Engineer: What surface does the binder cover on this target, a phosphinothricin acetyltransferase from Chloroflexota? Here are the sequences.

Target: MYLLRMMRVEDVPQVVSIDQLSFGMPWSARSYHFEISDNPNAHMFTLTHTDALDPLLNGVDQVLGYGGMWLIEGEAHISTIAVHPDYRGRGLGEVILVGMIGRALERQADYAVLEVRVSNTAALNLYQKYEFTTVGRRKNYYRDTHEDAFLMHLAPLDQAYQSRFQARLTALRTRLSFIDAVF

Starting binder, a 68-residue minibinder: MKEKFLRYVNFVLDGILPAFADDPDAEPTVEESEDEDGNQTAIITAGDLEIEVEYDAERGMAAIFLPR

This is the structural model for those sequences.
Amino acid sequence: MYLLRMMRVEDVPQVVSIDQLSFGMPWSARSYHFEISDNPNAHMFTLTHTDALDPLLNGVDQVLGYGGMWLIEGEAHISTIAVHPDYRGRGLGEVILVGMIGRALERQADYAVLEVRVSNTAALNLYQKYEFTTVGRRKNYYRDTHEDAFLMHLAPLDQAYQSRFQARLTALRTRLSFIDAVF
Amino acid sequence: MKEKFLRYVNFVLDGILPAFADDPDAEPTVEESEDEDGNQTAIITAGDLEIEVEYDAERGMAAIFLPR
Repeated sequence: MYLLRMMRVEDVPQVVSIDQLSFGMPWSARSYHFEISDNPNAHMFTLTHTDALDPLLNGVDQVLGYGGMWLIEGEAHISTIAVHPDYRGRGLGEVILVGMIGRALERQADYAVLEVRVSNTAALNLYQKYEFTTVGRRKNYYRDTHEDAFLMHLAPLDQAYQSRFQARLTALRTRLSFIDAVF
Repeated sequence: MKEKFLRYVNFVLDGILPAFADDPDAEPTVEESEDEDGNQTAIITAGDLEIEVEYDAERGMAAIFLPR
């Protein structure tokens, strides 16, 4: 059973490990601690594997992926999203994205934005599935590869979008069983 | 007035630099520009960290660029 919940400080060692496997410019444990504890605009999430019978008595959840966004002035900026390499290709990135969009809708954000490597076809397809569109391109944005980024927007986050989002969430739940504790 | 742009610049100074700058005592620099259409950009630098804020005047939208 997958559990989508807010990130806790005890998740940070596993989150940092996934970050280092996923990104050319990794964030530090200090950065995640700040986002969890000291940034009121940051909303940080983990997707964990839980045993429905006894997940908390072991004292350690297995983190399978995570996400984060900044909510500021009606904007939901998706700041990070990753799935552990061993668990990719199972729709877990979609569960995390759904959690972020759902939280943004609950908090009445007007739109969402993100940046993504132009080569990251899997992420581009996922964002397009949820109606993100490319509105810009930044040359040499990523210092590790000198790769460009697409700037993508999801706008507007209105009632019509909320209805289409709910239909996509329903379809996802026919394929994956997960507990939502973020929206 | 471009109040939204300035609020994003302040969010970077108060919410992003403390989390991501390797020297929390480094003095940030802010280099602002504006084009003919009213679009605004700020490049905010603290040590080896550089963050760009852009404001799209036509859309009324801002973006923060922190590369991953």

Analyst: It covers a mix of aromatic and charged residues. The binder's first helix lies across target W70, I72 and a helix bearing F34 and E35. Its fourth strand runs past target Y111 and R138, and its tail reaches target D19 and W27. All structures and outcomes here are computed predictions, with no experiment to confirm them.

Engineer: What happens with F11→T and A19→S in the binder's first helix, plus F65→D in its fourth strand?

Analyst: The mutant ranks lower than the start. F11 lies against target N41, W70 and I72, whereas threonine reaches only I72. Aspartate gives up F65's contacts with target R138 and L151 and puts negative charge beside E115. These changes probably outweigh serine's new hydrogen bond to target E35.

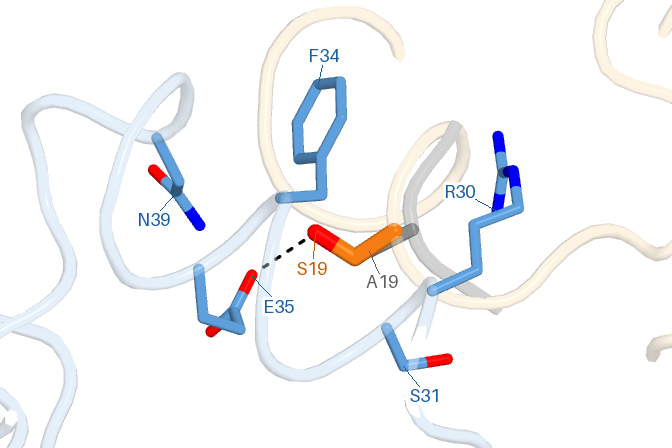
A19→S near target S31, F34 and E35, with the old side chain gray, the new one orange and target residues blue. Each close-up shows one of several predicted models, with close polar atoms joined by dashes; a bond that most other predictions lack is treated as absent in the text.

Engineer: And K4→R alone, early in the helix?

Analyst: The ranking is essentially unchanged, so the start remains the current lead. Lysine hydrogen-bonds to target Y111, while arginine bonds to the backbone of target E73, apparently an even trade.

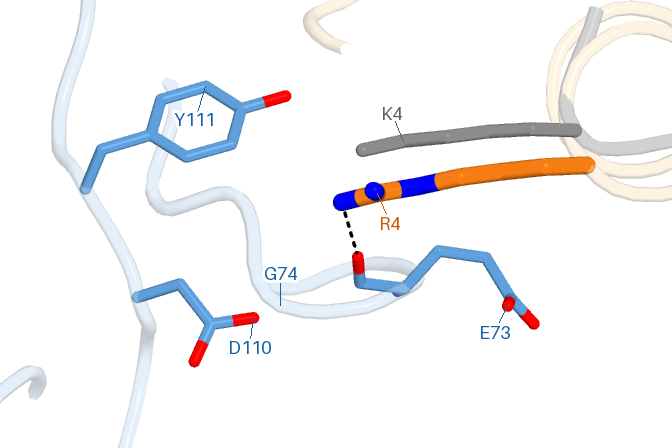
K4→R near target E73 and Y111.

Engineer: How about F11→V and P18→L in the helix, with R68→Q at the tail's end?

Analyst: Predicted affinity decreases. The binder settles differently, valine only grazes F11's former site, and leucine loses proline's contacts with target R30 and F34. Glutamine still hydrogen-bonds to target D19 and T80 but, being neutral, cannot keep arginine's salt bridge to D19.

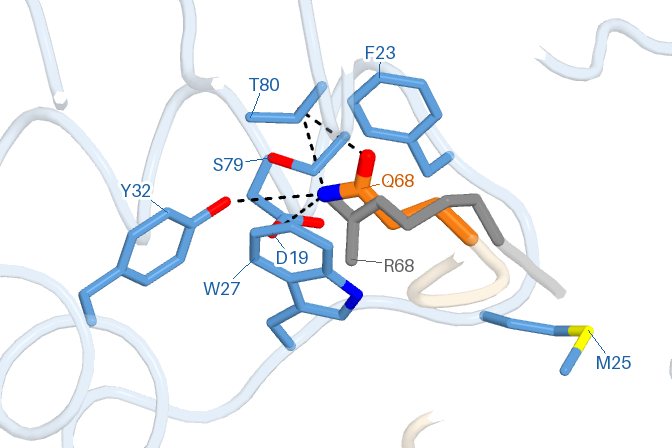
R68→Q among target D19, W27, Y32 and T80.

Engineer: What do K4→F, A19→S and F65→Y do together?

Analyst: They give a predicted loss. Phenylalanine cannot make lysine's hydrogen bond to target Y111, and binder G15 loses its backbone bond to target N39. Serine again reaches target E35, and tyrosine keeps F65's neighbors, so no single cause stands out.

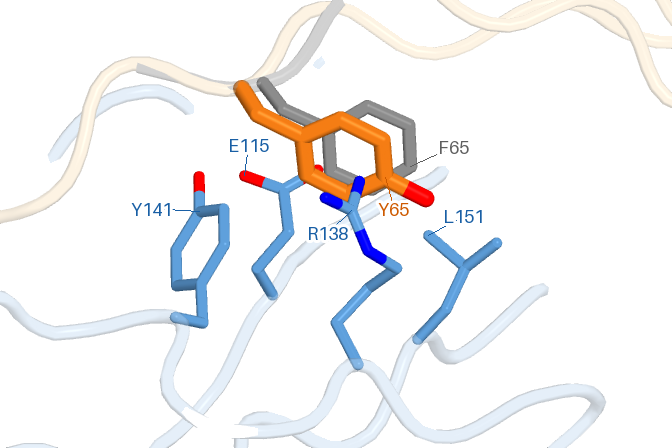
F65→Y beside target E115, R138, Y141 and L151.

Engineer: Suppose K4→L and R68→H come with E54→P in the third strand?

Analyst: The modelled interaction gets weaker. Neither leucine nor proline holds on to the target, so E54's salt bridge to target R138 disappears. Histidine stays in the tail's pocket, but with a hydrogen bond to target D19 replacing the salt bridge. Losing these charge pairs plausibly matters.

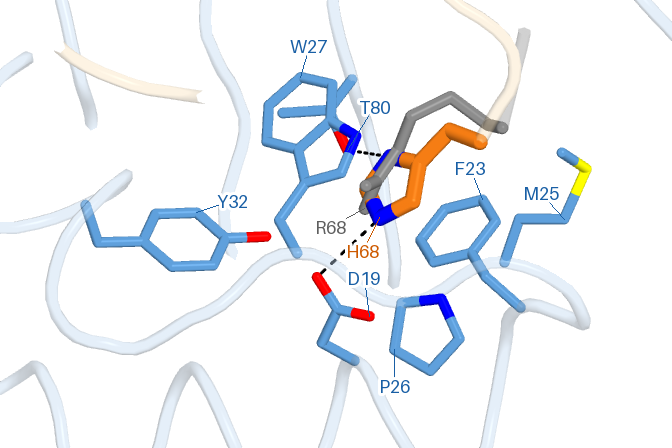
R68→H among target D19, F23, W27 and T80.

Engineer: What about Y8→Q in the helix, F65→Y, and P67→F in the tail?

Analyst: This mutant ranks lower. Y8 rests against target I72 and E75 and hydrogen-bonds to both, while glutamine hardly reaches them. Target R138 now meets F67 instead of residue 65, and binder R68 loses its backbone bonds to target G24 and M25, suggesting a disturbed tail.

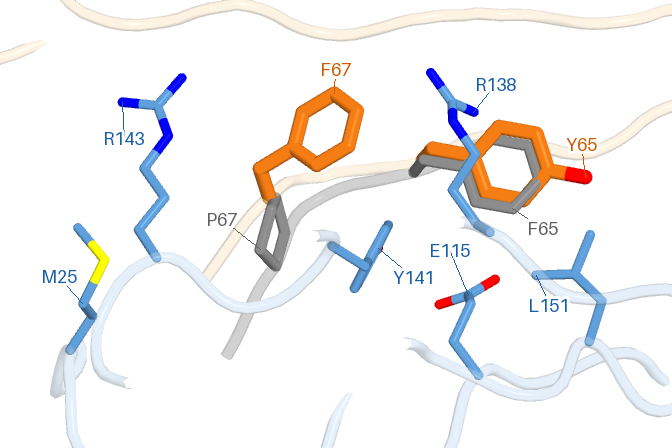
F65→Y and P67→F near target E115, R138 and Y141.

Engineer: And E54→Y, F65→M and R68→V?

Analyst: A predicted loss follows. The salt bridges to target R138 and D19 both go, and methionine misses target E115 and L151. Valine, short and nonpolar, lies against target Y141 and Y142, abandoning the pocket that arginine fills.

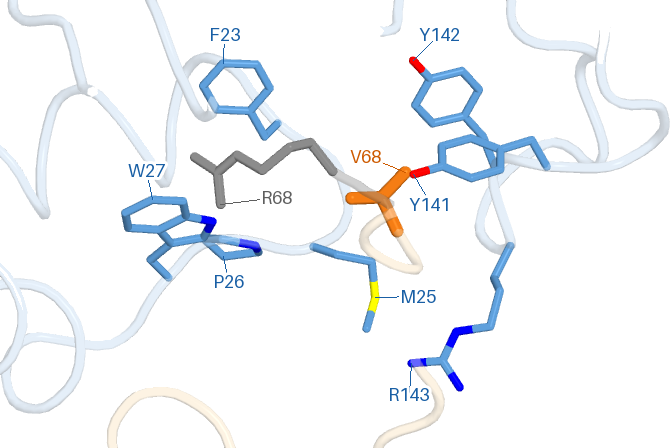
R68→V near target W27, Y141 and Y142.

Engineer: What comes of Y8→M, P18→W and A19→W, all in the helix?

Analyst: Predicted affinity holds about steady, and the current lead stays. Methionine loses tyrosine's hydrogen bonds but lies against target I72, E75 and H77. Binder W18 only brushes target R30, while W19 covers R30 and F34. Gains and losses may cancel.

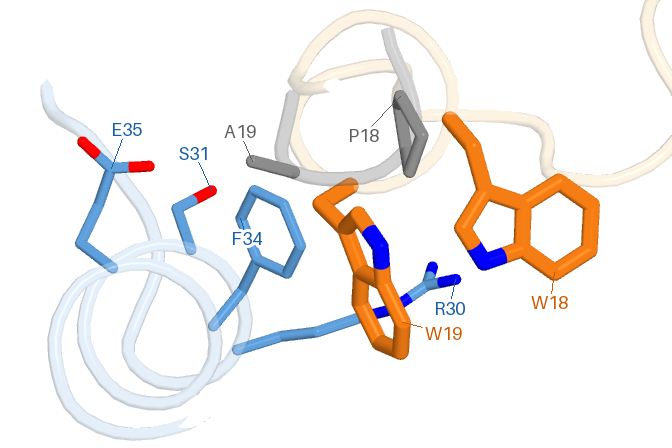
P18→W and A19→W near target R30, S31 and F34.

Engineer: What does A62→F do by itself in the fourth strand?

Analyst: It ranks higher and becomes the current lead. Both residues bond to target Y111 through their backbone, and the ring adds no clear contact, so the contacts leave the gain unexplained. Phenylalanine favors strands more than alanine does, which might help.

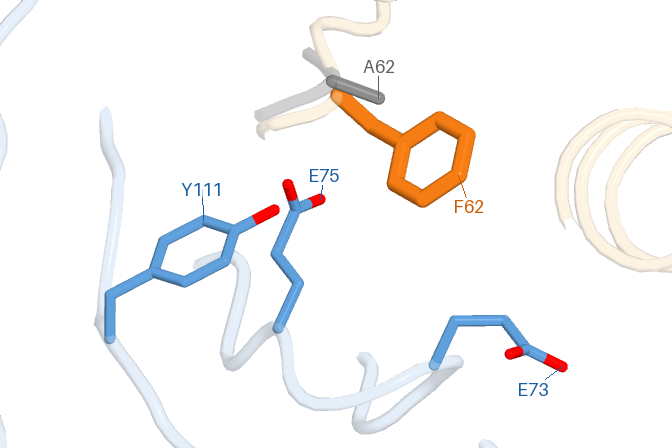
A62→F near target E73, E75 and Y111.

Engineer: On that background, how do A19→N and the loop substitutions R59→L and P67→E fare?

Analyst: Predicted affinity decreases sharply. Yet asparagine hydrogen-bonds to target E35, leucine settles against V135, and glutamate forms a salt bridge where proline simply touched R143. Elsewhere, binder F20, A21 and F65 lose contacts with target S31, R30 and L151, respectively. The new polar pairs may come at the expense of overall fit.

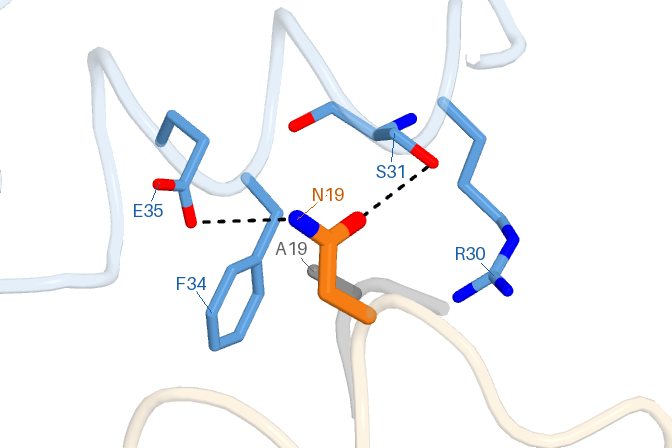
A19→N near target S31, F34 and E35.

Engineer: And A19→F alone?

Analyst: The modelled interaction is about as strong as before, so the current lead stands. The ring meets target W27, S31 and E35, but alanine's backbone bond to S31 and contact with F34 go. Binder R68 gains a salt bridge to target E115 while binder E54 loses its own. Bulk seems tolerated here without being rewarded.

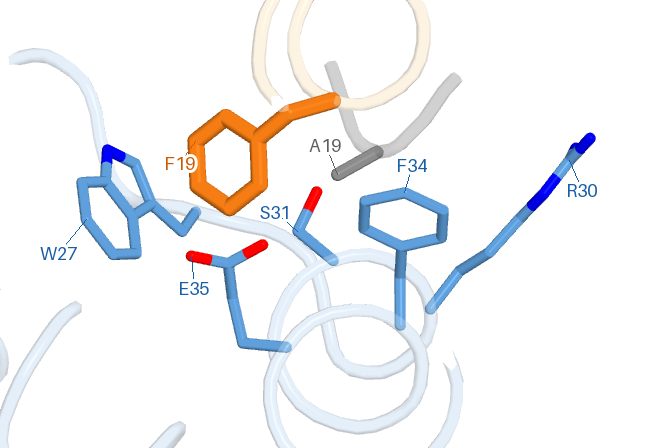
A19→F near target W27, S31 and E35.

Engineer: What about G15→T with F20→K, at the helix's end?

Analyst: That pair ranks lower. Threonine touches target F34 and N39 but loses glycine's backbone bond to N39. Lysine keeps F20's contacts with target W27 and S31 and adds a salt bridge to E35, while binder A19 loses its bond to S31. A flexible, charged chain may substitute poorly for a ring beside W27.

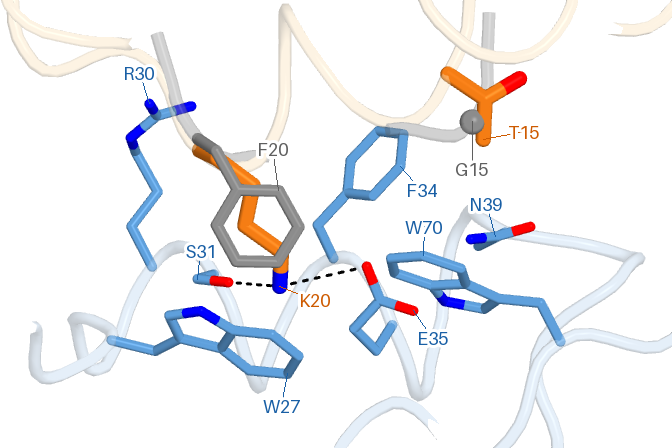
G15→T and F20→K near target W27, F34, E35 and N39.

Engineer: How do Y8→I and G15→F fare with I64→F in the fourth strand?

Analyst: The modelled interaction gets stronger, making this the current lead. Glycine offers only a backbone bond, whereas F15 spreads over target F34, D38, N39 and P40. F64 keeps isoleucine's contact with target H77 and adds W70. The extra buried surface probably outweighs the loss of Y8's hydrogen bond to target E75, though no substitution can be credited separately.

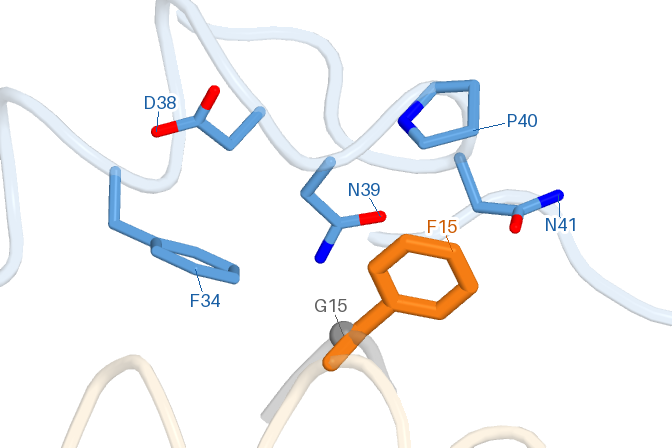
G15→F against target F34, D38, N39 and P40.

Engineer: Then what of F11→W and F64→Y?

Analyst: Predicted affinity decreases. Tryptophan keeps F11's neighbors and adds a hydrogen bond to target N39. Tyrosine, however, loses target W70 and only skims H77 and E115, making it the likelier cause, although the two changes come together.

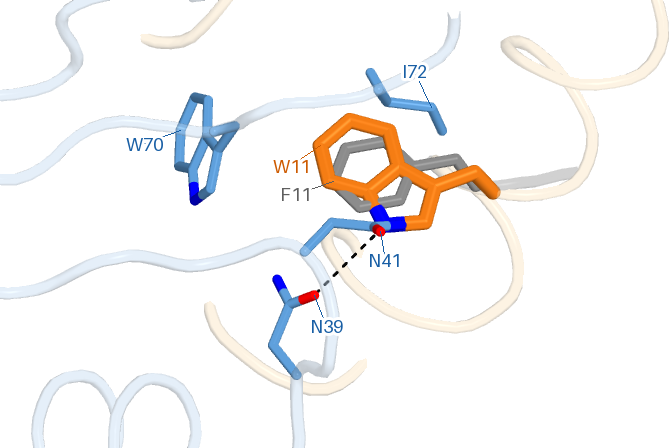
F11→W beside target N39, N41, W70 and I72.

Engineer: And I16→L with F20→Y, both in the helix?

Analyst: They bring a predicted gain and are carried into the current lead. Leucine keeps isoleucine's contact with target W70. Tyrosine leaves W70 but stays against target W27, S31 and E35, adding a hydrogen bond to E35. Gaining that bond while keeping a ring may help, as may leucine's greater preference for helices.

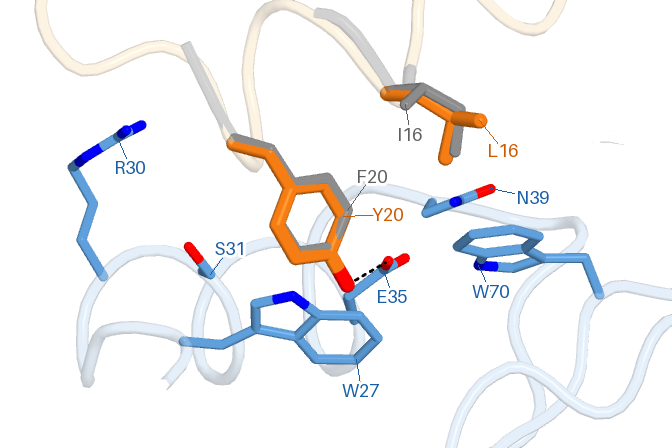
I16→L and F20→Y near target W27, E35 and W70.

Engineer: What happens with F64→Y and R68→L?

Analyst: The result is a large predicted loss. Tyrosine trades target I72 for W70 and hydrogen-bonds to E75. Leucine retains only target W27, giving up the D19 salt bridge, the F23 contact and the bonds to M25, Y32 and T80. That lost network is the likeliest reason, though F64→Y may contribute.

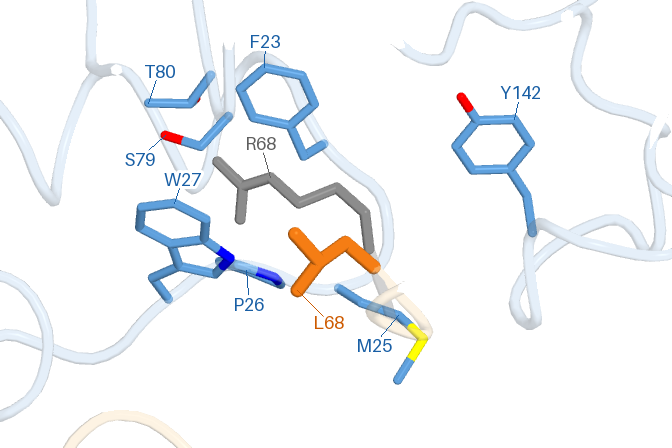
R68→L near target F23, M25, W27 and T80.

Engineer: And L16→E alone?

Analyst: It ranks lower. Glutamate still touches target W70 and gains a hydrogen bond to N39, but brings its negative charge near E35. Repulsion, plus the cost of burying a charge where leucine sits, would account for that.

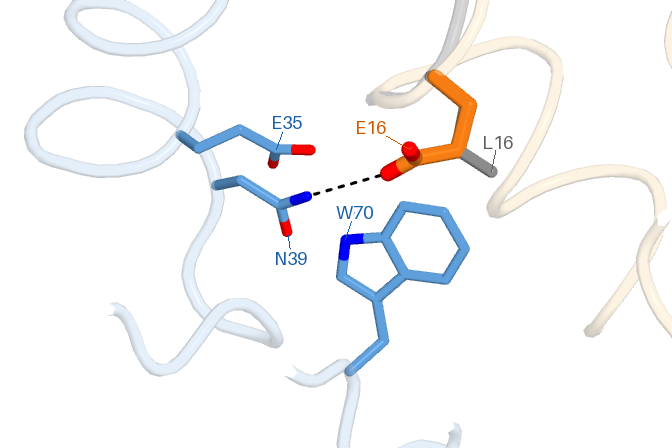
L16→E near target E35, N39 and W70.

Engineer: Which design is best overall?

Analyst: The one combining Y8→I, G15→F, I16→L, F20→Y, A62→F and I64→F. It ranks far higher than the start, and its interface is predicted with confidence.

Final binder: MKEKFLRIVNFVLDFLLPAYADDPDAEPTVEESEDEDGNQTAIITAGDLEIEVEYDAERGMFAFFLPR

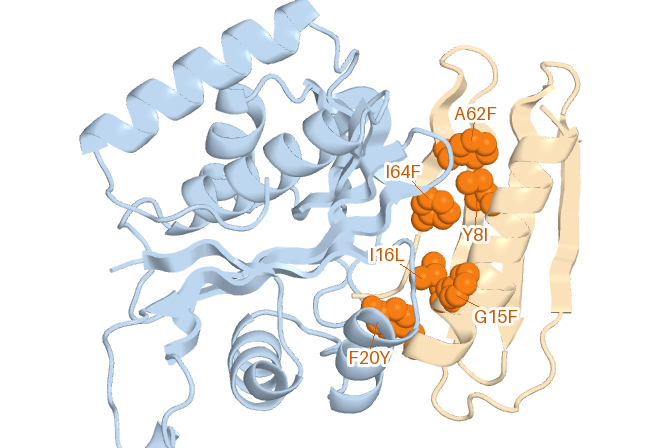
The final complex, with the target pale blue, the binder pale orange and side chains that differ from the start as orange spheres.

Engineer: So what does this target want from a binder?

Analyst: The predictions favor a largely hydrophobic face with charged anchors. On the binder's helix, that means F11 against target W70 and I72, F15 over F34 and P40, a nonpolar residue 16 against W70, and a ring at 20 beside W27, with tyrosine able to bond to E35. On the fourth strand they favor phenylalanine at 62, at 64 against target H77, and at 65 against R138 and Y141. The anchors are binder R68, paired with target D19, and binder E54, paired with target R138. Binder positions 4 and 19 tolerate some variation.

The predictions argue against placing acids near target E35 or E115, shrinking binder F11, putting tyrosine at 64, or replacing R68. Only the gain at 62 and the loss at 16 are isolated, so the other preferences are inferred from combined substitutions. Throughout, an added hydrogen bond or salt bridge is no guarantee of a predicted gain, especially when packing is lost elsewhere.